The target is a bacterial cytotoxin: MNFLETPRFKRAYKSLPEEAKERVKTSLRMLAVNPKHPSLHVKKIKGARDIWEARAGLDYRVTFQIVRDYFILRNVGHHDPTLRNP

The starting binder is a nanobody, numbered sequentially along its chain: EVQLLESGGGLVQPGGSLRLSCAASGFTFSSNAMSWVRQAPGKGPEWVSGINSGGSNTYYADSVKGRFTISRDNSKNTLYLQMNSLRAEDTAVYYCAKGIFLDDEFLLLYRGQGTLVTVSS

Here is the predicted structure of the unmutated complex.
């Protein structure tokens, strides 16, 4: 699978602490190779417009859409703020 | 499946030039940022150069600025690295890499098998 990052995702990633950036990078590598990996806990966000979430460590989430062979990276950050604005 | 096949490596004298090519398949090449990464004997990998999906933005490590030129031909699904004014310290295996740029850092997601460049008298 391939990624396309949005300007919003880039800004959110840039603001993360270094430890969080490392966890996000690890999760993106895993997501690219095996989106079904159990540690990612990939699932569709209820009530969202075909938006999905993946886990990046205990407290962080990445949100994305799936279009053909692309994951469009939308947002990243702490669980609650990220899922409020996915 | 993603496939990246590097070519154009070889033995060259200091001051010489080489052009590396990378044939890409198994993904939409024109929608992906690409990079060259090299690994010298006994050292860790070093990011060399990168290019955005459209080819309008190019990036270089300080060690190669002014000597190397990255380019792409999206109609041929091919990435290039023109290497001029080669030095002994450029000796390495050069990898074509598919990934993304995050906060000016290249996140390597896939790479090829590499092509060896040896710069020696």
């Amino acid at each position: 699978m391939n990624f396309l990052e949005t300007p919003r995702f880039k800004r959110a990633y840039k603001s993360l602490p270094e430890e969080a950036k490392e966890r996000v990078k690890t999760s993106l590598r895993m997501l690219a190779v095996n989106p079904k990996h159990p540690s990612l806990h990939v699932k569709k966000i209820k009530g969202a417009r075909d938006i999905w979430e993946a886990r990046a460590g205990l407290d962080y989430r990445v949100t994305f859409q799936i279009v053909r062979d692309y994951f469009i990276l939308r947002n990243v950050g702490h669980h609650d703020p990220t899922l409020r604005n996915p | 499946e993603v496939q990246l096949l590097e070519s154009g490596g070889g033995l060259v004298q200091p001051g010489g030039s080489l052009r590396l090519s990378c044939a890409a398949s198994g993904f939409t090449f024109s929608s992906n940022a690409m990079s060259w990464v090299r690994q010298a004997p006994g050292k860790g990998p070093e990011w060399v150069s990168g290019i955005n999906s459209g080819g309008s933005n190019t990036y270089y490590a300080d060690s190669v600025k002014g000597r190397f030129t990255i380019s792409r031909d999206n109609s041929k699904n091919t990435l290039y690295l023109q290497m001029n004014s080669l030095r002994a310290e450029d000796t390495a295996v050069y990898y074509c890499a598919k990934g993304i740029f995050l906060d000016d850092e290249f996140l390597l997601l896939y790479r090829g098998q590499g092509t060896l460049v040896t710069v020696s008298s």

All structures and outcomes described here are computed predictions, unverified by measurement.

The first trial makes I100P+F101L in the binder's CDR3, and the predicted interaction weakens. Neither design can be placed reliably on the target, so contacts offer no explanation. The starting design remains the parent sequence, which is replaced only when a trial improves on it.

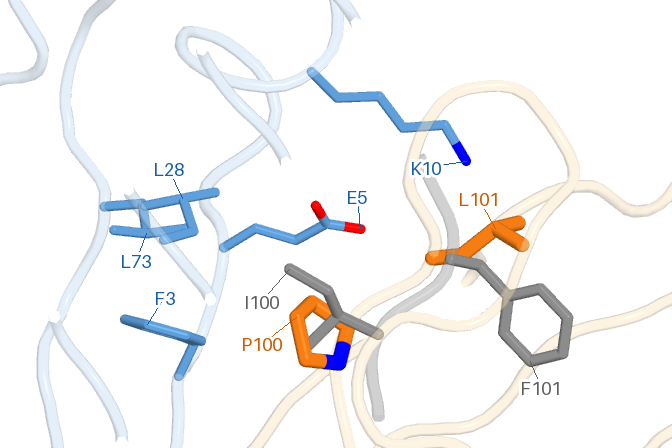
I100P+F101L near target F3, E5 and K10, with old side chains gray, new ones orange and target residues blue. The close-ups each come from a single predicted structure, whose polar contacts are dashed; a bond that most other predictions lack is treated as absent in the text.

According to the model, F27G+S31V in CDR1 increases binding. The binder now adopts a defined position, with G27 grazing target N2 and D69, and V31 grazing target F3 and L4. Removing a bulky ring may ease the loop's approach, and valine suits nonpolar neighbors, but the effects cannot be separated. Both mutations enter the parent sequence.

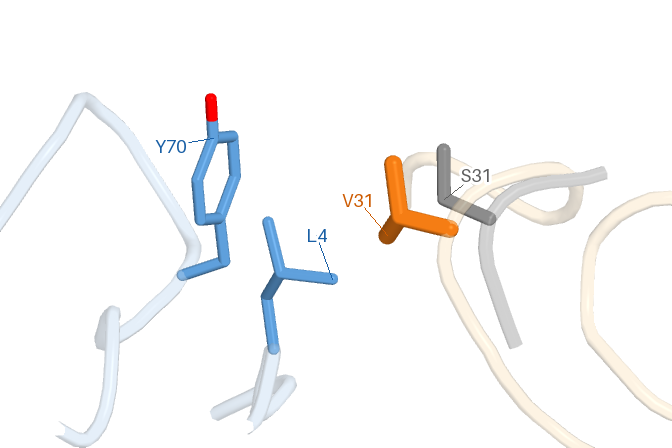
S31V beside target L4 and Y70.

Should I100N+D103W be made in CDR3, recognition is expected to deteriorate sharply. In the parent sequence, I100 rests against target F3 and E5, while D103 lies against target Y13 and forms a salt bridge with target K21. The mutant has no reliable placement, plausibly because it gives up both a hydrophobic contact and a charge pair.

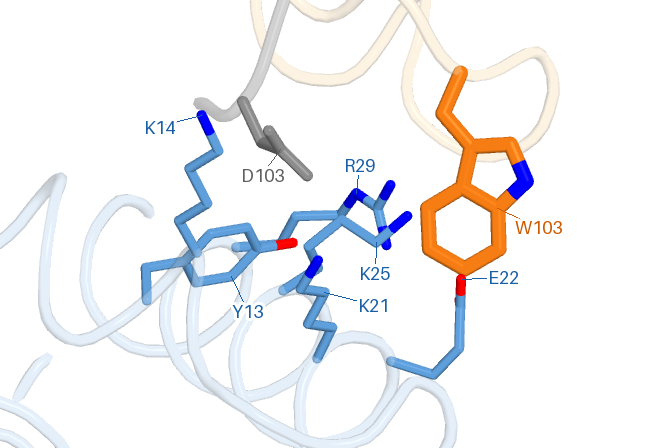
D103W overlaid on the parent's pose, near target Y13, K14 and K21.

The mutant N32V+S53G is classified as strongly affinity-enhancing in the prediction. Binder position 32 in CDR1 contacts target N2 before and after, and position 53 in CDR2 makes no lasting contact in either form. The contacts do not explain the gain, which may reflect loop shape. Both mutations are carried forward.

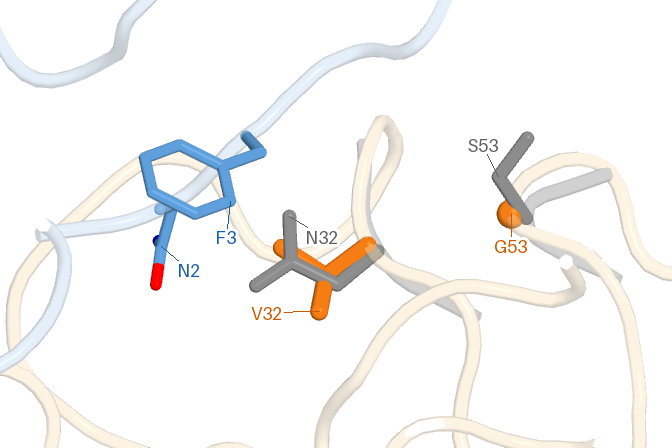
N32V+S53G, with target N2 and F3.

With D103E+L107Y, the complex is predicted to form far less readily. Binder D103 pairs with target K21, and binder L107 nestles among target K25, L28 and R29; the mutant has no dependable binding mode. Glutamate keeps the charge but adds length, and tyrosine adds bulk, so either could spoil a close fit.

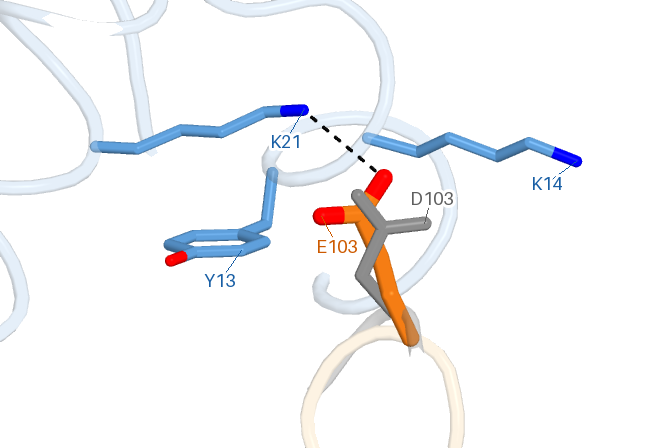
D103E near target Y13, K14 and K21.

Once V31K+E105N is introduced, the modelled interaction weakens greatly. Binder position 31 trades its contact with target Y70 for one with target L4. Binder E105 lies along target K25 and forms a salt bridge with it, whereas neutral N105 finds no steady partner. Both the lost charge pair and a lysine beside a nonpolar residue may be costly.

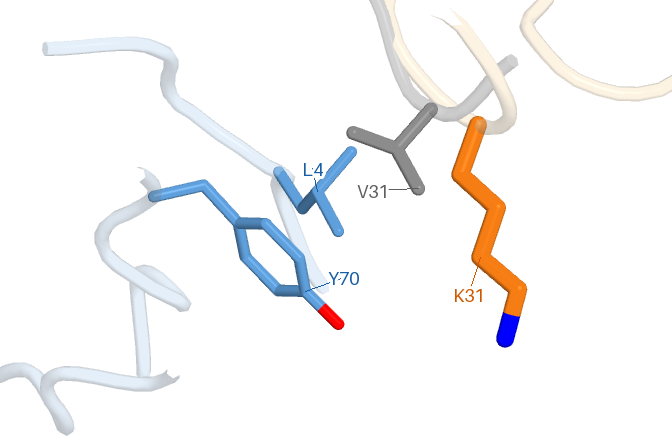
V31K beside target L4 and Y70.

The model indicates that V32N+L109K greatly decreases binding. Binder V32 contacts target N2, and L109 in CDR3 sits among target F3, R29 and A32. The mutant cannot be positioned with confidence. Lysine would bring positive charge into a largely nonpolar site beside an arginine, although restoring the original N32 may also contribute.

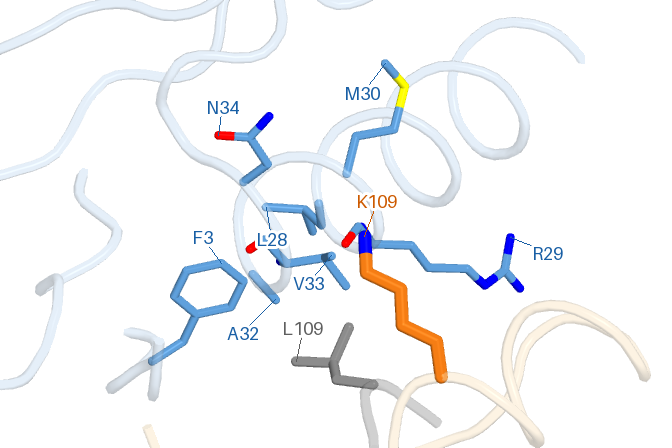
L109K overlaid on the parent's pose, among target F3, L28, R29 and A32.

If G26H+F101D is made, predicted recognition deteriorates. Binder position 26 loses a faint contact with target N2. Where binder F101 only brushes target E5 and K10, D101 makes a backbone hydrogen bond to the former and a salt bridge with the latter, but its negative charge lies close to that of E5.

Elsewhere, binder D103 switches from target K21 to K10, binder E105 gains a hydrogen bond to target Y13, and binder T28 loses its hydrogen bonds to target D69. Repulsion and the disrupted contacts appear to outweigh the new bonds.

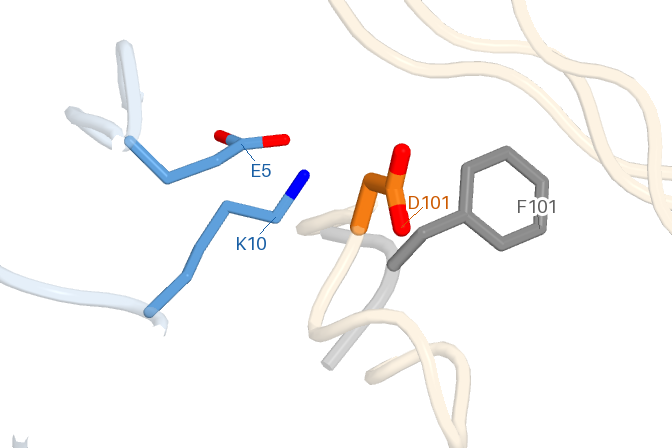
F101D near target E5 and K10.

The mutant N57S+L108I is predicted to be affinity-enhancing. Binder position 57 in CDR2 has no persistent target contact, and position 108 in CDR3 only skims target R29 with either side chain. The benefit is not evident from these contacts. Both mutations join the parent sequence.

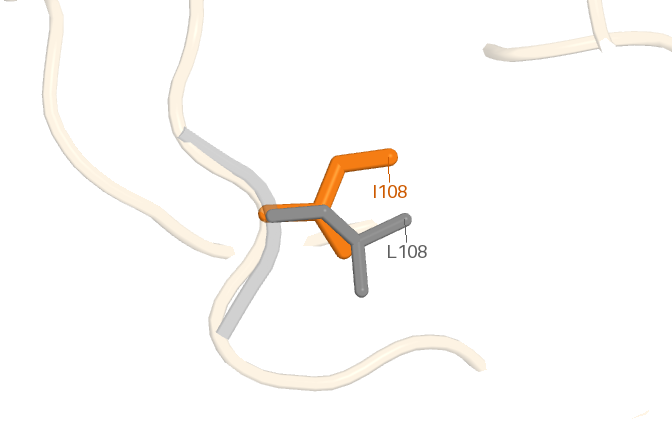
L108I, with no target residue close enough to be drawn.

With D103Y+L109D, the modelled complex forms much less readily, and no clear binding geometry remains. Tyrosine cannot replace the salt bridge from binder D103 to target K21. Aspartate at binder position 109 might seem to complement target R29, but it probably suits the nonpolar target F3 and A32 poorly.

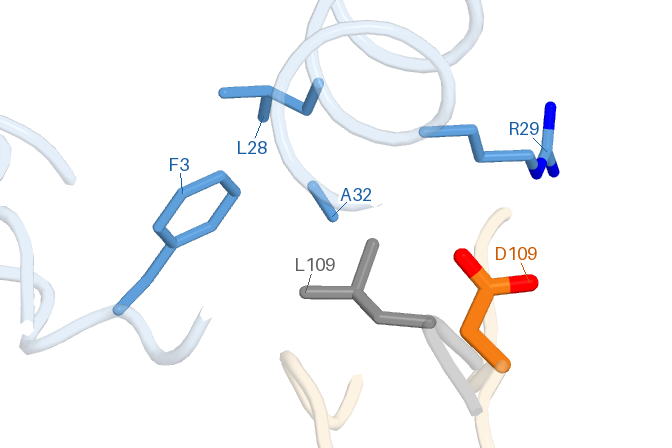
L109D overlaid on the parent's pose, among target F3, L28, R29 and A32.

Once T28W+D103Y is introduced, the predicted interaction weakens. Binder T28 in CDR1 hydrogen-bonds to target D69 and touches target Y70, whereas W28 leans on target N2. Binder Y103 meets target K14 instead of Y13 and K21. In addition, binder L102 gains contact with target K25 and binder L109 loses target R29. The new packing apparently fails to compensate for the lost polar bonds.

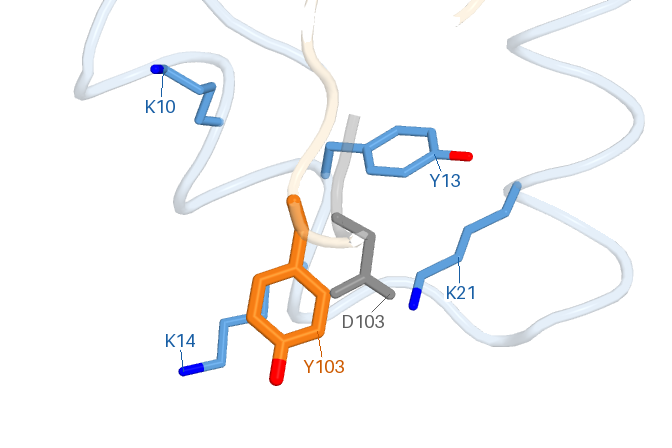
D103Y near target K10, Y13, K14 and K21.

According to the model, F101L+E105K decreases binding markedly. Binder position 101 keeps its backbone hydrogen bond to target E5, an interaction that needs no particular side chain. Binder K105, however, loses the packing and salt bridge that E105 makes with target K25. Charge reversal beside a lysine is the likelier cause, though it is not tested alone.

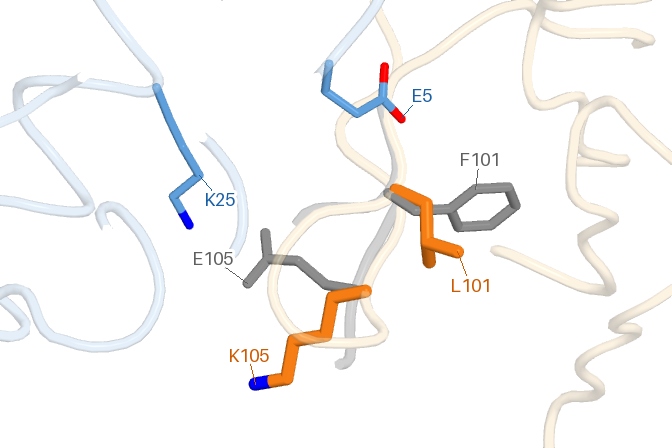
F101L+E105K, with target E5 and K25.

Should A33K+I108W be made, recognition is expected to deteriorate severely. Binder K33 turns a marginal contact with target E5 into packing and a salt bridge, and binder W108 gains a backbone hydrogen bond to target R29. Binder Y110 also bonds to the backbone of target M1 and A32 and rests against the latter, while binder L107 loses target R29. These mostly added contacts do not explain the result; accommodating the larger side chains may strain the binder.

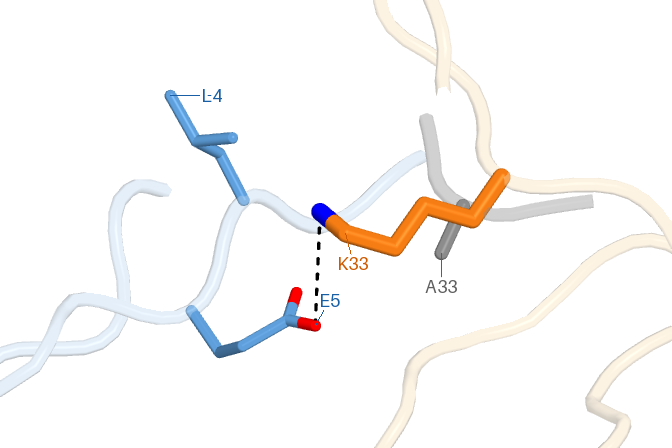
A33K beside target L4 and E5.

The mutant G99Y+L109I is classified as strongly affinity-reducing in the prediction, and its placement is uncertain. Binder G99 has no stable target contact, but glycine may allow a CDR3 conformation that tyrosine cannot adopt. Isoleucine at binder position 109 stays hydrophobic, yet branches nearer the backbone and may fit target F3, R29 and A32 less well.

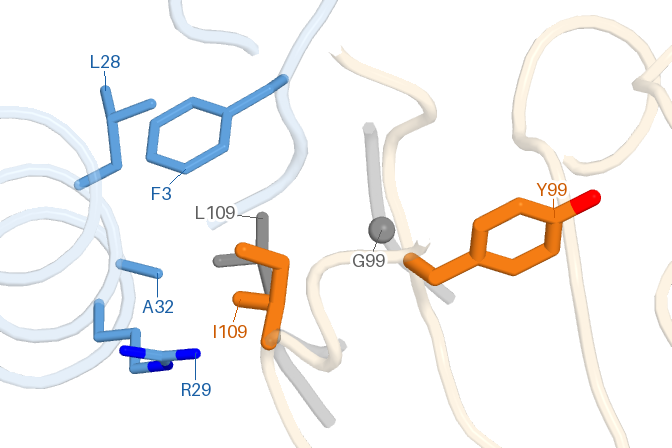
G99Y+L109I, with target F3, L28, R29 and A32.

With G27K+L102Y, the complex is predicted to form far less readily. Binder G27 lightly touches target N2 and D69, and binder L102 lies against the rings of target F9 and Y13. The mutant lacks a trustworthy orientation. Tyrosine may be too large for this aromatic site, and lysine may crowd or stiffen CDR1.

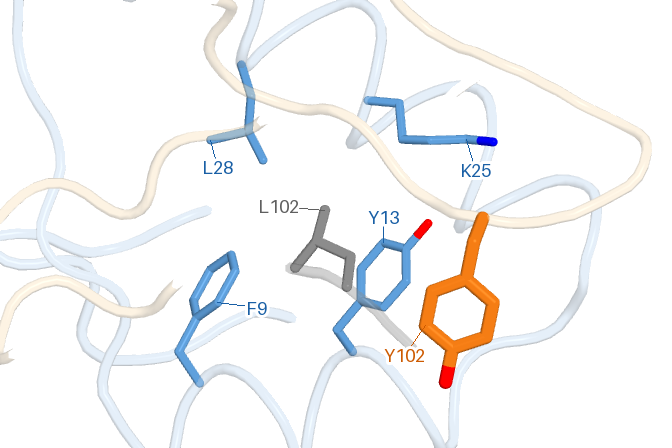
L102Y overlaid on the parent's pose, near target F9, Y13, K25 and L28.

Once V31S+E105D is introduced, the computed interaction weakens greatly. Binder S31 hydrogen-bonds to target Y70 in place of valine's packing. Binder D105 keeps the salt bridge to target K25 but no longer lies against that residue, and binder Y110 gains a hydrogen bond to the backbone of target M1. Both mutations shed nonpolar contact, suggesting that polar bonds alone are insufficient here.

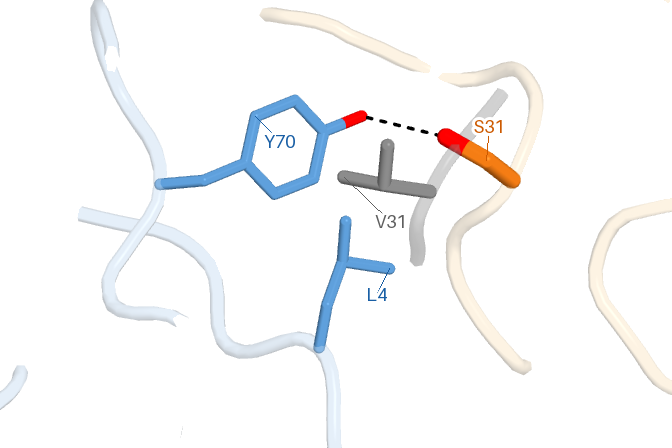
V31S beside target L4 and Y70.

The model indicates that G26Q+I100D decreases binding sharply. Binder G26 just reaches target N2, and binder I100 covers target F3 and E5; the mutant has no well-defined position. Aspartate would put negative charge beside both an aromatic ring and a glutamate, a plausible penalty, although losing the glycine may also matter.

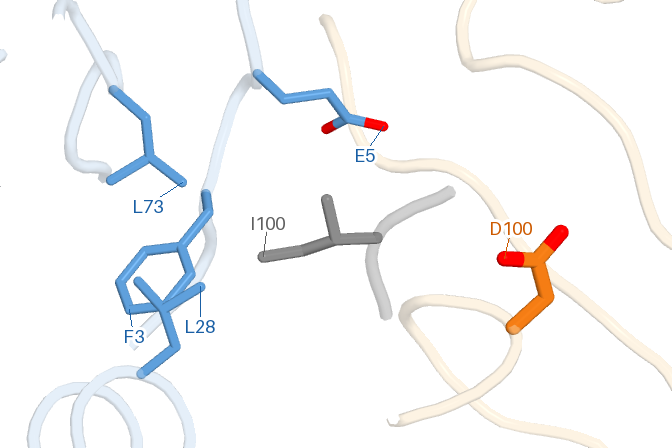
I100D overlaid on the parent's pose, near target F3, E5, L28 and L73.

The best design carries F27G+S31V+N32V+S53G+N57S+L108I. It is predicted to bind far better than the start, with moderate confidence in its interface.

Its sequence is: EVQLLESGGGLVQPGGSLRLSCAASGGTFSVVAMSWVRQAPGKGPEWVSGINGGGSSTYYADSVKGRFTISRDNSKNTLYLQMNSLRAEDTAVYYCAKGIFLDDEFLILYRGQGTLVTVSS

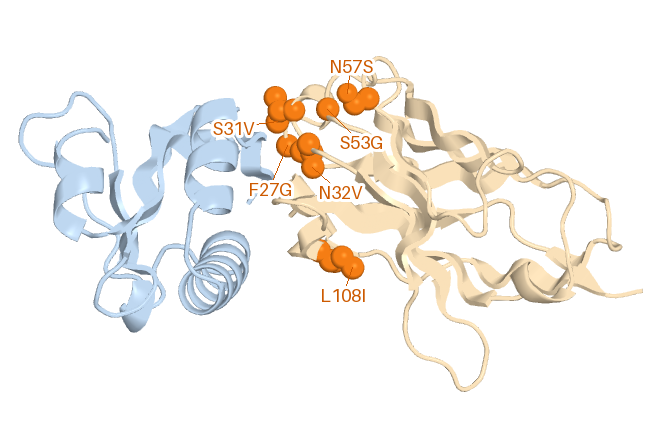
The final complex, with the target pale blue, the binder pale orange and side chains that differ from the start as orange spheres.

The predictions favor a binder whose CDR3 combines aliphatic packing with well-placed acids. Binder I100 meets target F3 and E5, and binder L102 meets target F9 and Y13. Binder L107 fits target K25, L28 and R29, and binder L109 fits target F3, R29 and A32. Binder D103 and E105 pair with target K21 and K25 respectively, and their length appears to matter as well as their charge. Hydrogen bonds from binder K98 to target N2 and from the binder's F101 backbone to target E5 complete the loop's contacts.

In CDR1, the predictions favor a small hydrogen-bonding T28 for target D69, valines at 31 and 32 for target Y70 and N2, and glycine at 27. Because the mutations come in pairs, each preference is an inference. Together they argue against charged or polar residues at the hydrophobic sites, removal of the acids and bulky replacements for compact residues. An added salt bridge or hydrogen bond is no guarantee of better predicted binding.